# Side-chain edits in a minibinder against a Streptosporangiaceae calcium-binding protein

The target, a calcium-binding protein from Streptosporangiaceae: MLTDLQTRKFNRLFDFLDADGNGVIEVADYLRFADLSGDDLTALPGSTAGQPLRESLSPLWERAIAPLDASGAGTVERDVFIKAMQQLITQADLFDDVLVPIADLFFTLLDLDDDGSVTQREYTQAMSLFGLPVADIDAFFTHADTDGDGRLTRDEFQVLVREFYFSDNPTDIGNVLLGPI

The starting binder, 68 residues long: SKKNLTKKEREEEEEERERRERKEAKLLFIRMALEHQMKRPGYKKMSEEEKAEPFKTFYEMVNTVEAA

Backbone model:
Amino acid sequence: MLTDLQTRKFNRLFDFLDADGNGVIEVADYLRFADLSGDDLTALPGSTAGQPLRESLSPLWERAIAPLDASGAGTVERDVFIKAMQQLITQADLFDDVLVPIADLFFTLLDLDDDGSVTQREYTQAMSLFGLPVADIDAFFTHADTDGDGRLTRDEFQVLVREFYFSDNPTDIGNVLLGPI
Amino acid sequence: SKKNLTKKEREEEEEERERRERKEAKLLFIRMALEHQMKRPGYKKMSEEEKAEPFKTFYEMVNTVEAA
């Protein structure tokens, strides 16, 4: 059973992923990006740029969503999504096998110089690409950066991701990873 | 002629391939973000500058790191 706080956060996540607001997430569209072989993005034949994305997203589809997709349409309605998220967080091996690698991939994409940390500028610019207001992203980052050095490490980011999924404490900064709830 | 690369040459080729793949992955991330933005209500009401600015900035950051 999800707490009230978890229910609000997972509804926020659904709203974020349902970009056009039509009430469904079209998972097949994200998997198609993983299949781009480079001629659409980089003009480099034989590119494997989509492989990390496919490797990170396939377990989410295969283990959490597809078993609940009775229609087989590759679209995910809100109630199916919330049930999938509840299952992912109640089974520790599913969270570690499915959600942690997605967060690690995202961190890797933002860590532009591959030094194990993400600057506030890198984080804010990347998240703003998805339409999150810069002010909300900066407020999150400022509170998340507890030592004030303008950077988040991979381990610090994973703590915040775990707070988003598991915390029932309304003061935890991970609750607002995707902006106000 | 010899077809085997030296150890140093193999390491240099591997580093160049990894650098290219990281850049390509970040360009894929930009494409995903653009498709997501284009679906949002209100996107068509944005000016061309508002549409372009976040992507231009991030693209420039990616290219600056690769040049270093």

The binder's first helix lays Phe29, Met32 and Ala33 against a hydrophobic target surface that includes Phe33, Phe106, Leu109, Leu129 and Phe130, bordered by acidic residues. Its second helix covers target Leu112 and Gln125.

All structures here are computed, and every verdict on binding comes from a prediction of the interface, with nothing measured. Each mutant is made from, and compared with, the best design so far, called the incumbent.

1. E21N changes a binder glutamate that grazes target Thr48. Applied to the incumbent, the edit is predicted to be binding-neutral, and it is not kept. Asparagine grazes the same residue, suggesting that the charge matters little here.

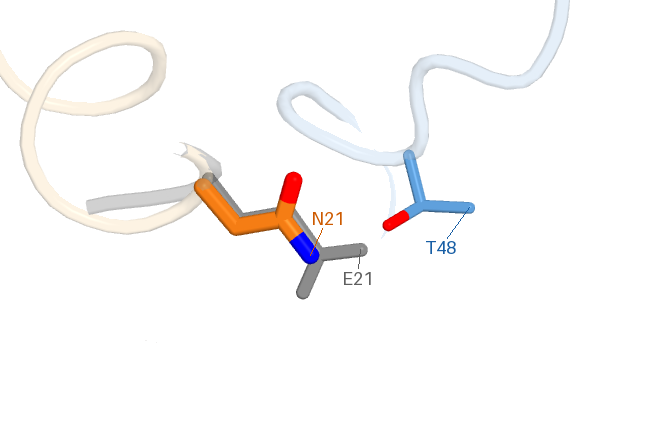
E21N beside target Thr48, with the old side chain gray, the new one orange and the target blue. Dashes in these pictures mark polar contacts in a single prediction; the discussion ignores those that don't recur across predictions.

2. R20S/F29L alters binder Arg20, which rests on target Leu44, and Phe29, which sits among target Phe106, Leu109, Leu110, Ala126, Leu129 and Phe130. With this pair included, the binder is expected to underperform the incumbent. No reliable pose emerges. Both side chains shrink, so lost packing at either could be responsible.

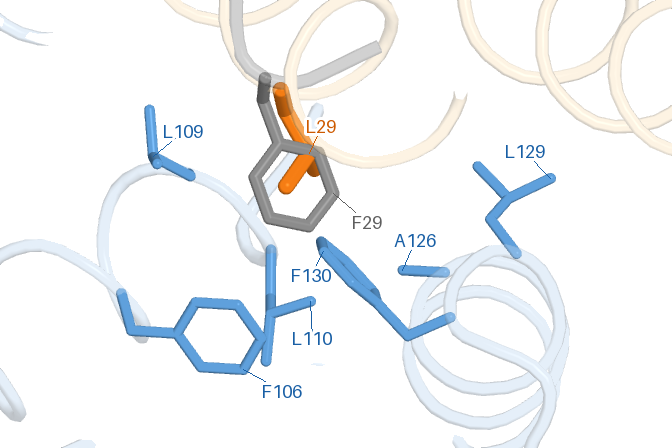
F29L among target Phe106, Leu109, Leu110 and Phe130.

3. I30K replaces a binder isoleucine in light contact with target Leu129. Of the two designs, the better predicted binder is the incumbent. The mutant cannot be placed with confidence, perhaps because a charge is unwelcome beside this hydrophobic surface.

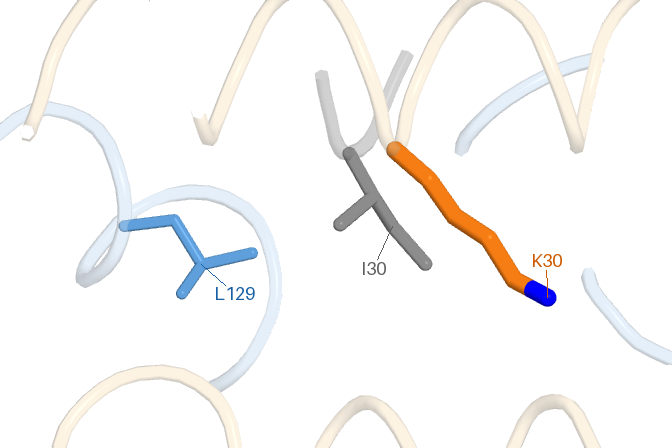
I30K beside target Leu129.

4. R20K/L27A changes binder Arg20, lying against target Leu44, and Leu27, which brushes target Thr42. The mutant's modelled engagement with the target likely fades. Its pose is uncertain, and the effects of the two edits cannot be separated.

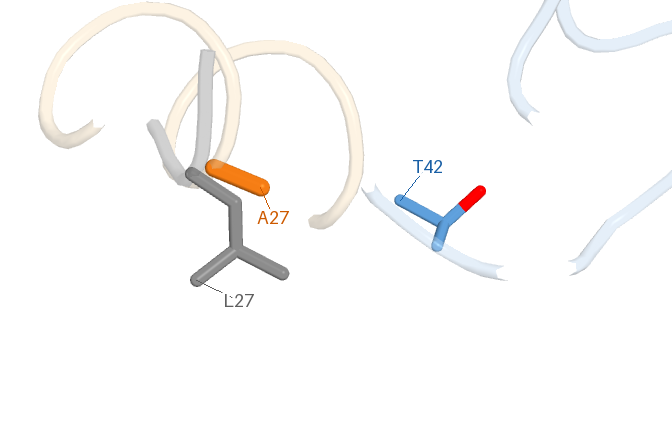
L27A near target Thr42, with the mutant laid onto the earlier design's pose.

5. Q37R replaces a binder glutamine that leans on target Leu129 and hydrogen-bonds to its backbone. Owing to this edit, the predicted complex strengthens, and the mutant becomes the incumbent. Arg37 reaches target Gly131, while binder Arg40 gains hydrogen bonds to the backbone of target Asp15 and Ala19. The longer side chain may help seat this end of the helix.

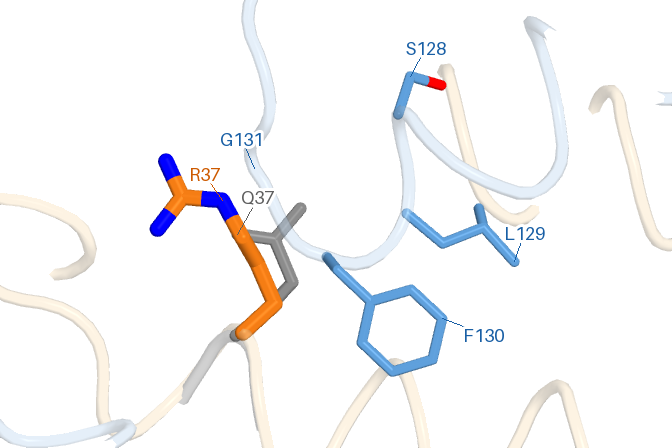
Q37R beside target Ser128, Leu129, Phe130 and Gly131.

6. F29L, now alone, removes the binder ring that contacts target Phe106, Leu109, Leu110 and Phe130. Applied to the incumbent, it strongly disfavors predicted binding. No dependable pose remains. Leucine is still hydrophobic, so the pocket probably needs the size or flat shape of the ring.

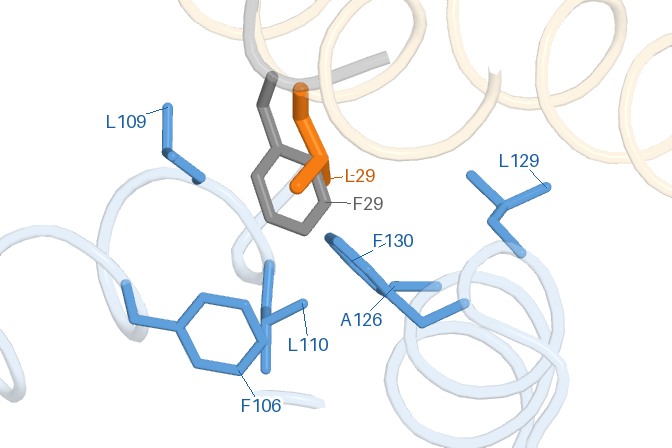
F29L with target Phe106, Leu109, Leu110 and Phe130.

7. R22Y replaces a binder arginine that lies against target Asp114 and forms a salt bridge with it. As long as this edit is included, the binder is expected to fall far short of the incumbent. The pose is unresolved, plausibly because neutral tyrosine cannot preserve the ion pair.

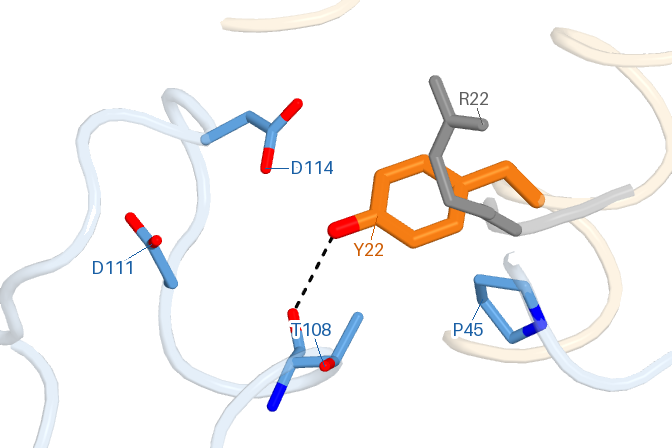
R22Y near target Thr108, Asp111 and Asp114.

8. R20H/R22L exchanges the binder arginines that meet target Leu44 and Asp114, respectively. Between mutant and incumbent, the better computed binder is the incumbent by far. No trustworthy placement is found. Leucine, like tyrosine, cannot form the salt bridge, although R20H may also contribute.

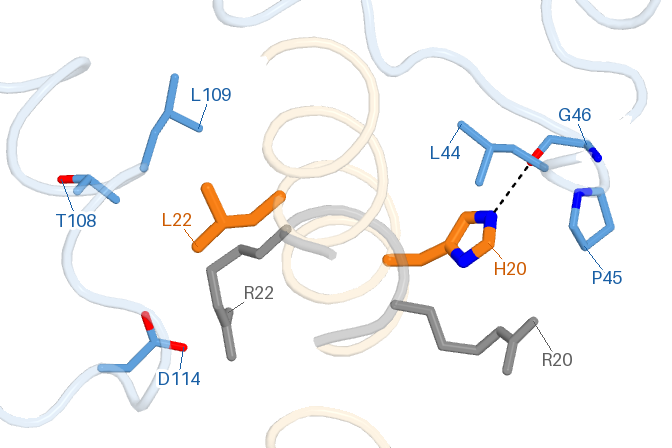
R20H/R22L near target Leu44, Thr108 and Asp114.

9. P41V changes a proline in the binder's connecting loop that skims target Ala19 and Asp20. The mutant's predicted engagement likely fades sharply. Its position on the target is unclear. Such light contacts do not explain the loss, but proline's restricted backbone may hold the loop in shape.

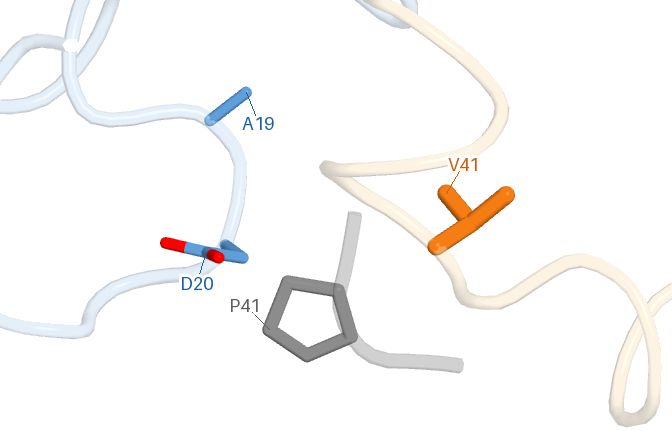
P41V beside target Ala19 and Asp20.

10. K26A shortens a binder lysine that lies along target Leu109 and Leu112 and pairs with target Asp114. Owing to this edit, the modelled complex weakens greatly. There is no credible pose. Lysine probably suits this boundary by offering hydrocarbon to the leucines and a positive tip to the aspartate, whereas alanine lacks both reach and charge.

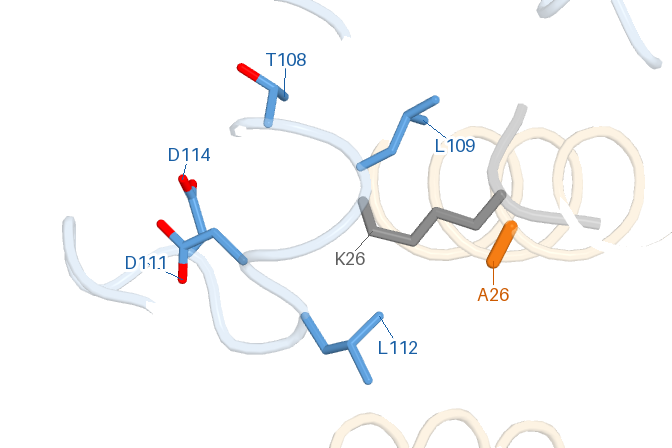
K26A near target Leu109, Leu112 and Asp114.

11. E21V replaces the binder glutamate at the fringe of target Thr48 and Ala49. Applied to the incumbent, it is computed to be binding-neutral, so Glu21 stays. Valine brushes target Thr48 and Pro52. With asparagine also tolerated, this position appears peripheral.

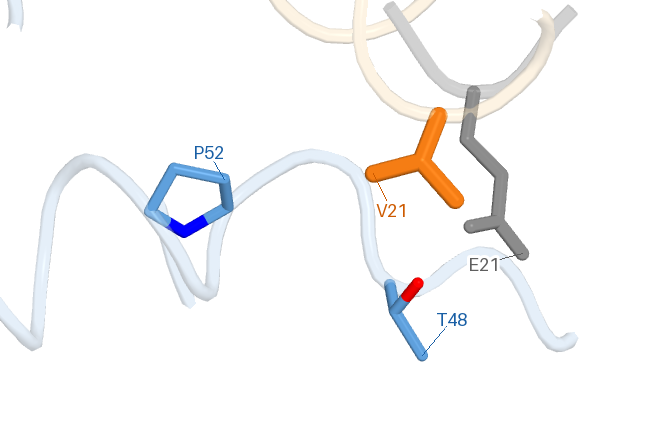
E21V beside target Thr48 and Pro52.

12. F29V/K39I alters binder Phe29, in the hydrophobic pocket, and Lys39, which touches target Ala19 and Asp20 and forms a salt bridge with target Asp29. Carrying both edits, the binder is predicted to underperform the incumbent. It adopts a different pose, with Val29 on target Leu41 and Leu109 and Ile39 lacking a steady partner. Loss of the ring, the ion pair or both may be the cause.

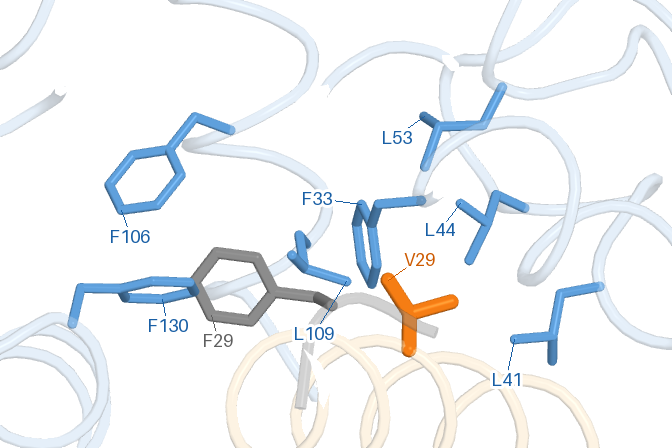
F29V among target Leu41, Phe106, Leu109 and Phe130.

13. K3E/L27F changes binder Lys3, near the amino terminus, and Leu27, in the first helix, neither of which steadily touches the target in the incumbent. Of the two designs, the better predicted binder is by far the mutant, which becomes the incumbent. Neither new side chain makes steady contact. Elsewhere, binder Lys26 gains a hydrogen bond to the backbone of target Asp111, and binder Arg22 and Phe29 meet target Thr108 and Ala126, respectively. Some contacts lapse, including the hydrogen bond from binder Glu24 to target Ser47. The benefit seems indirect and cannot be assigned to either edit.

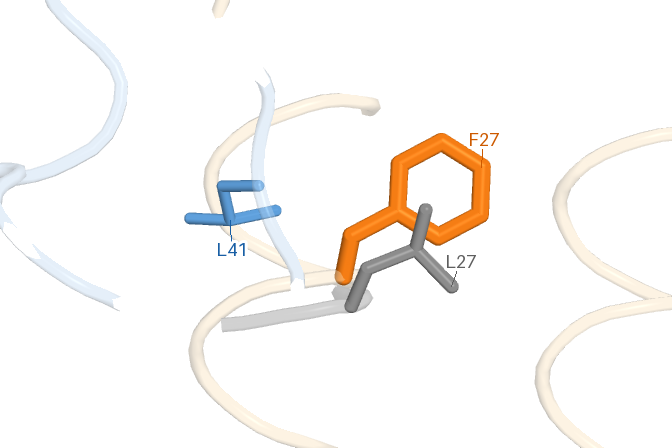
L27F with target Leu41.

14. H36M replaces a binder histidine that hydrogen-bonds to the backbone of target Phe16 and touches target Ala19 and Phe130. The mutant's computed engagement likely remains steady, and the incumbent stands. Methionine keeps the packing and adds target Tyr30, while binder Arg40 takes up a bond to the Phe16 backbone. These gains may offset the loss of histidine's bond.

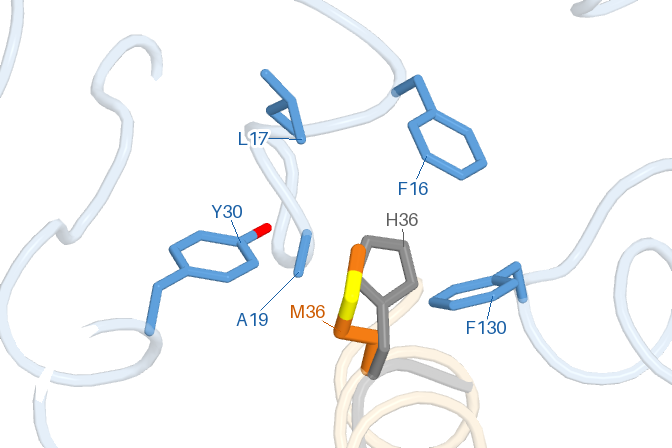
H36M among target Phe16, Ala19, Tyr30 and Phe130.

15. R31N/T64N alters binder Arg31, which grazes target Phe33, Gly38, Asp40 and Leu41, and Thr64, which meets target Leu112 from the second helix. Owing to the pair, the predicted complex weakens greatly. Neither asparagine holds a contact, the pose shifts, and binder Lys26 loses its bond to target Asp111. Asparagine may be too short at one site or too polar at the other.

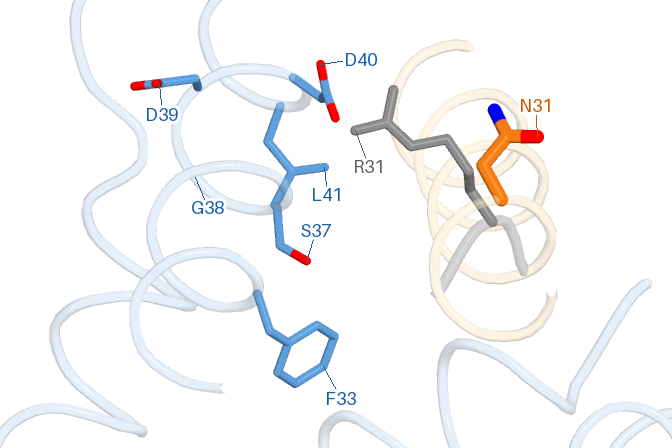
R31N near target Phe33, Gly38, Asp40 and Leu41.

16. E21N/A25D changes binder Glu21, just touching target Thr48, and Ala25, lightly contacting target Ala49, Pro52 and Leu109. Applied to the incumbent, the pair strongly disfavors modelled binding. Asp25 presses on target Pro52, and the bond from binder Lys26 to target Asp111 is lost. Since E21N alone is neutral in the starting design, the likelier cause is a carboxylate crowded into nonpolar surroundings.

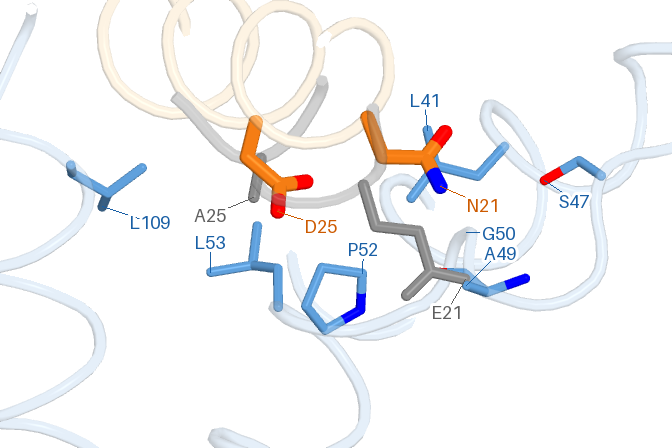
E21N/A25D near target Ser47, Ala49, Pro52 and Leu109.

17. R37N shortens the binder arginine resting on target Leu129 and Gly131. As long as this edit is present, the binder is expected to trail the incumbent by a wide margin. Asparagine only skims target Leu129, Phe130 and Gly131, and binder Leu34 also loses hold of Leu129. Since arginine outranks glutamine too, reach or positive charge probably matters here.

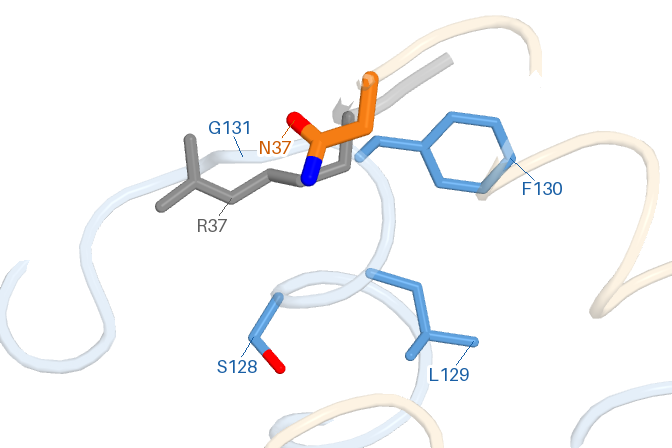
R37N beside target Leu129, Phe130 and Gly131.

18. R31I replaces the binder arginine that lightly meets target Phe33, Gly38, Asp40 and Leu41. Of the two designs, the incumbent is much the better predicted binder. The mutant has no well-defined pose. The faint contacts do not account for this, though attraction between arginine and the acidic target loop may play a part.

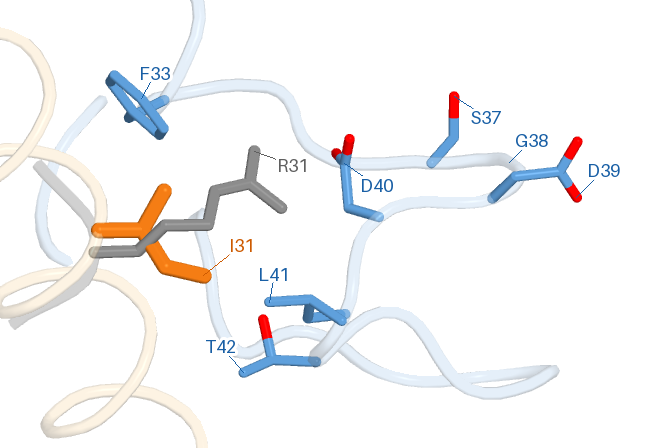
R31I near target Phe33, Asp39, Asp40 and Leu41.

The best design overall carries K3E/L27F/Q37R and is predicted to bind far better than the start: SKENLTKKEREEEEEERERRERKEAKFLFIRMALEHRMKRPGYKKMSEEEKAEPFKTFYEMVNTVEAA

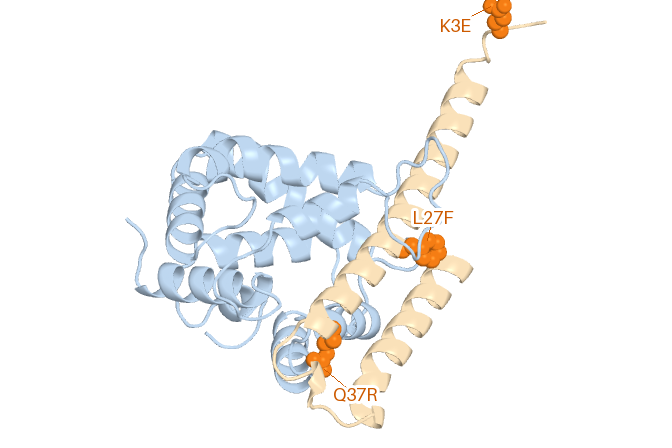
The final complex, with the target pale blue, the binder pale orange and the side chains changed by K3E/L27F/Q37R as orange spheres.

Against this target, the predictions favor a helix with a hydrophobic center and long, basic side chains on either side. Binder position 29 does best with phenylalanine against target Phe106, Leu109, Leu110 and Phe130, with binder Met32 and Ala33 packed nearby. On one side, binder Arg22 and Lys26 pair with target Asp114. On the other, binder Arg37 reaches target Gly131, Lys39 pairs with target Asp29, and Arg40 bonds to the target backbone. Binder Met61, Thr64 and Val65 cover target Leu112, although their individual roles are untested.

The predictions also favor keeping binder Ile30, Arg31 and Pro41 despite their light contacts, and carrying Glu3 and Phe27 together. Position 21 accepts asparagine or valine, and position 36 accepts methionine. The changes to avoid, by these predictions, are shrinking Phe29, replacing the basic residues at 22, 26, 31 or 37 with neutral ones, and placing lysine at 30 or, probably, aspartate at 25.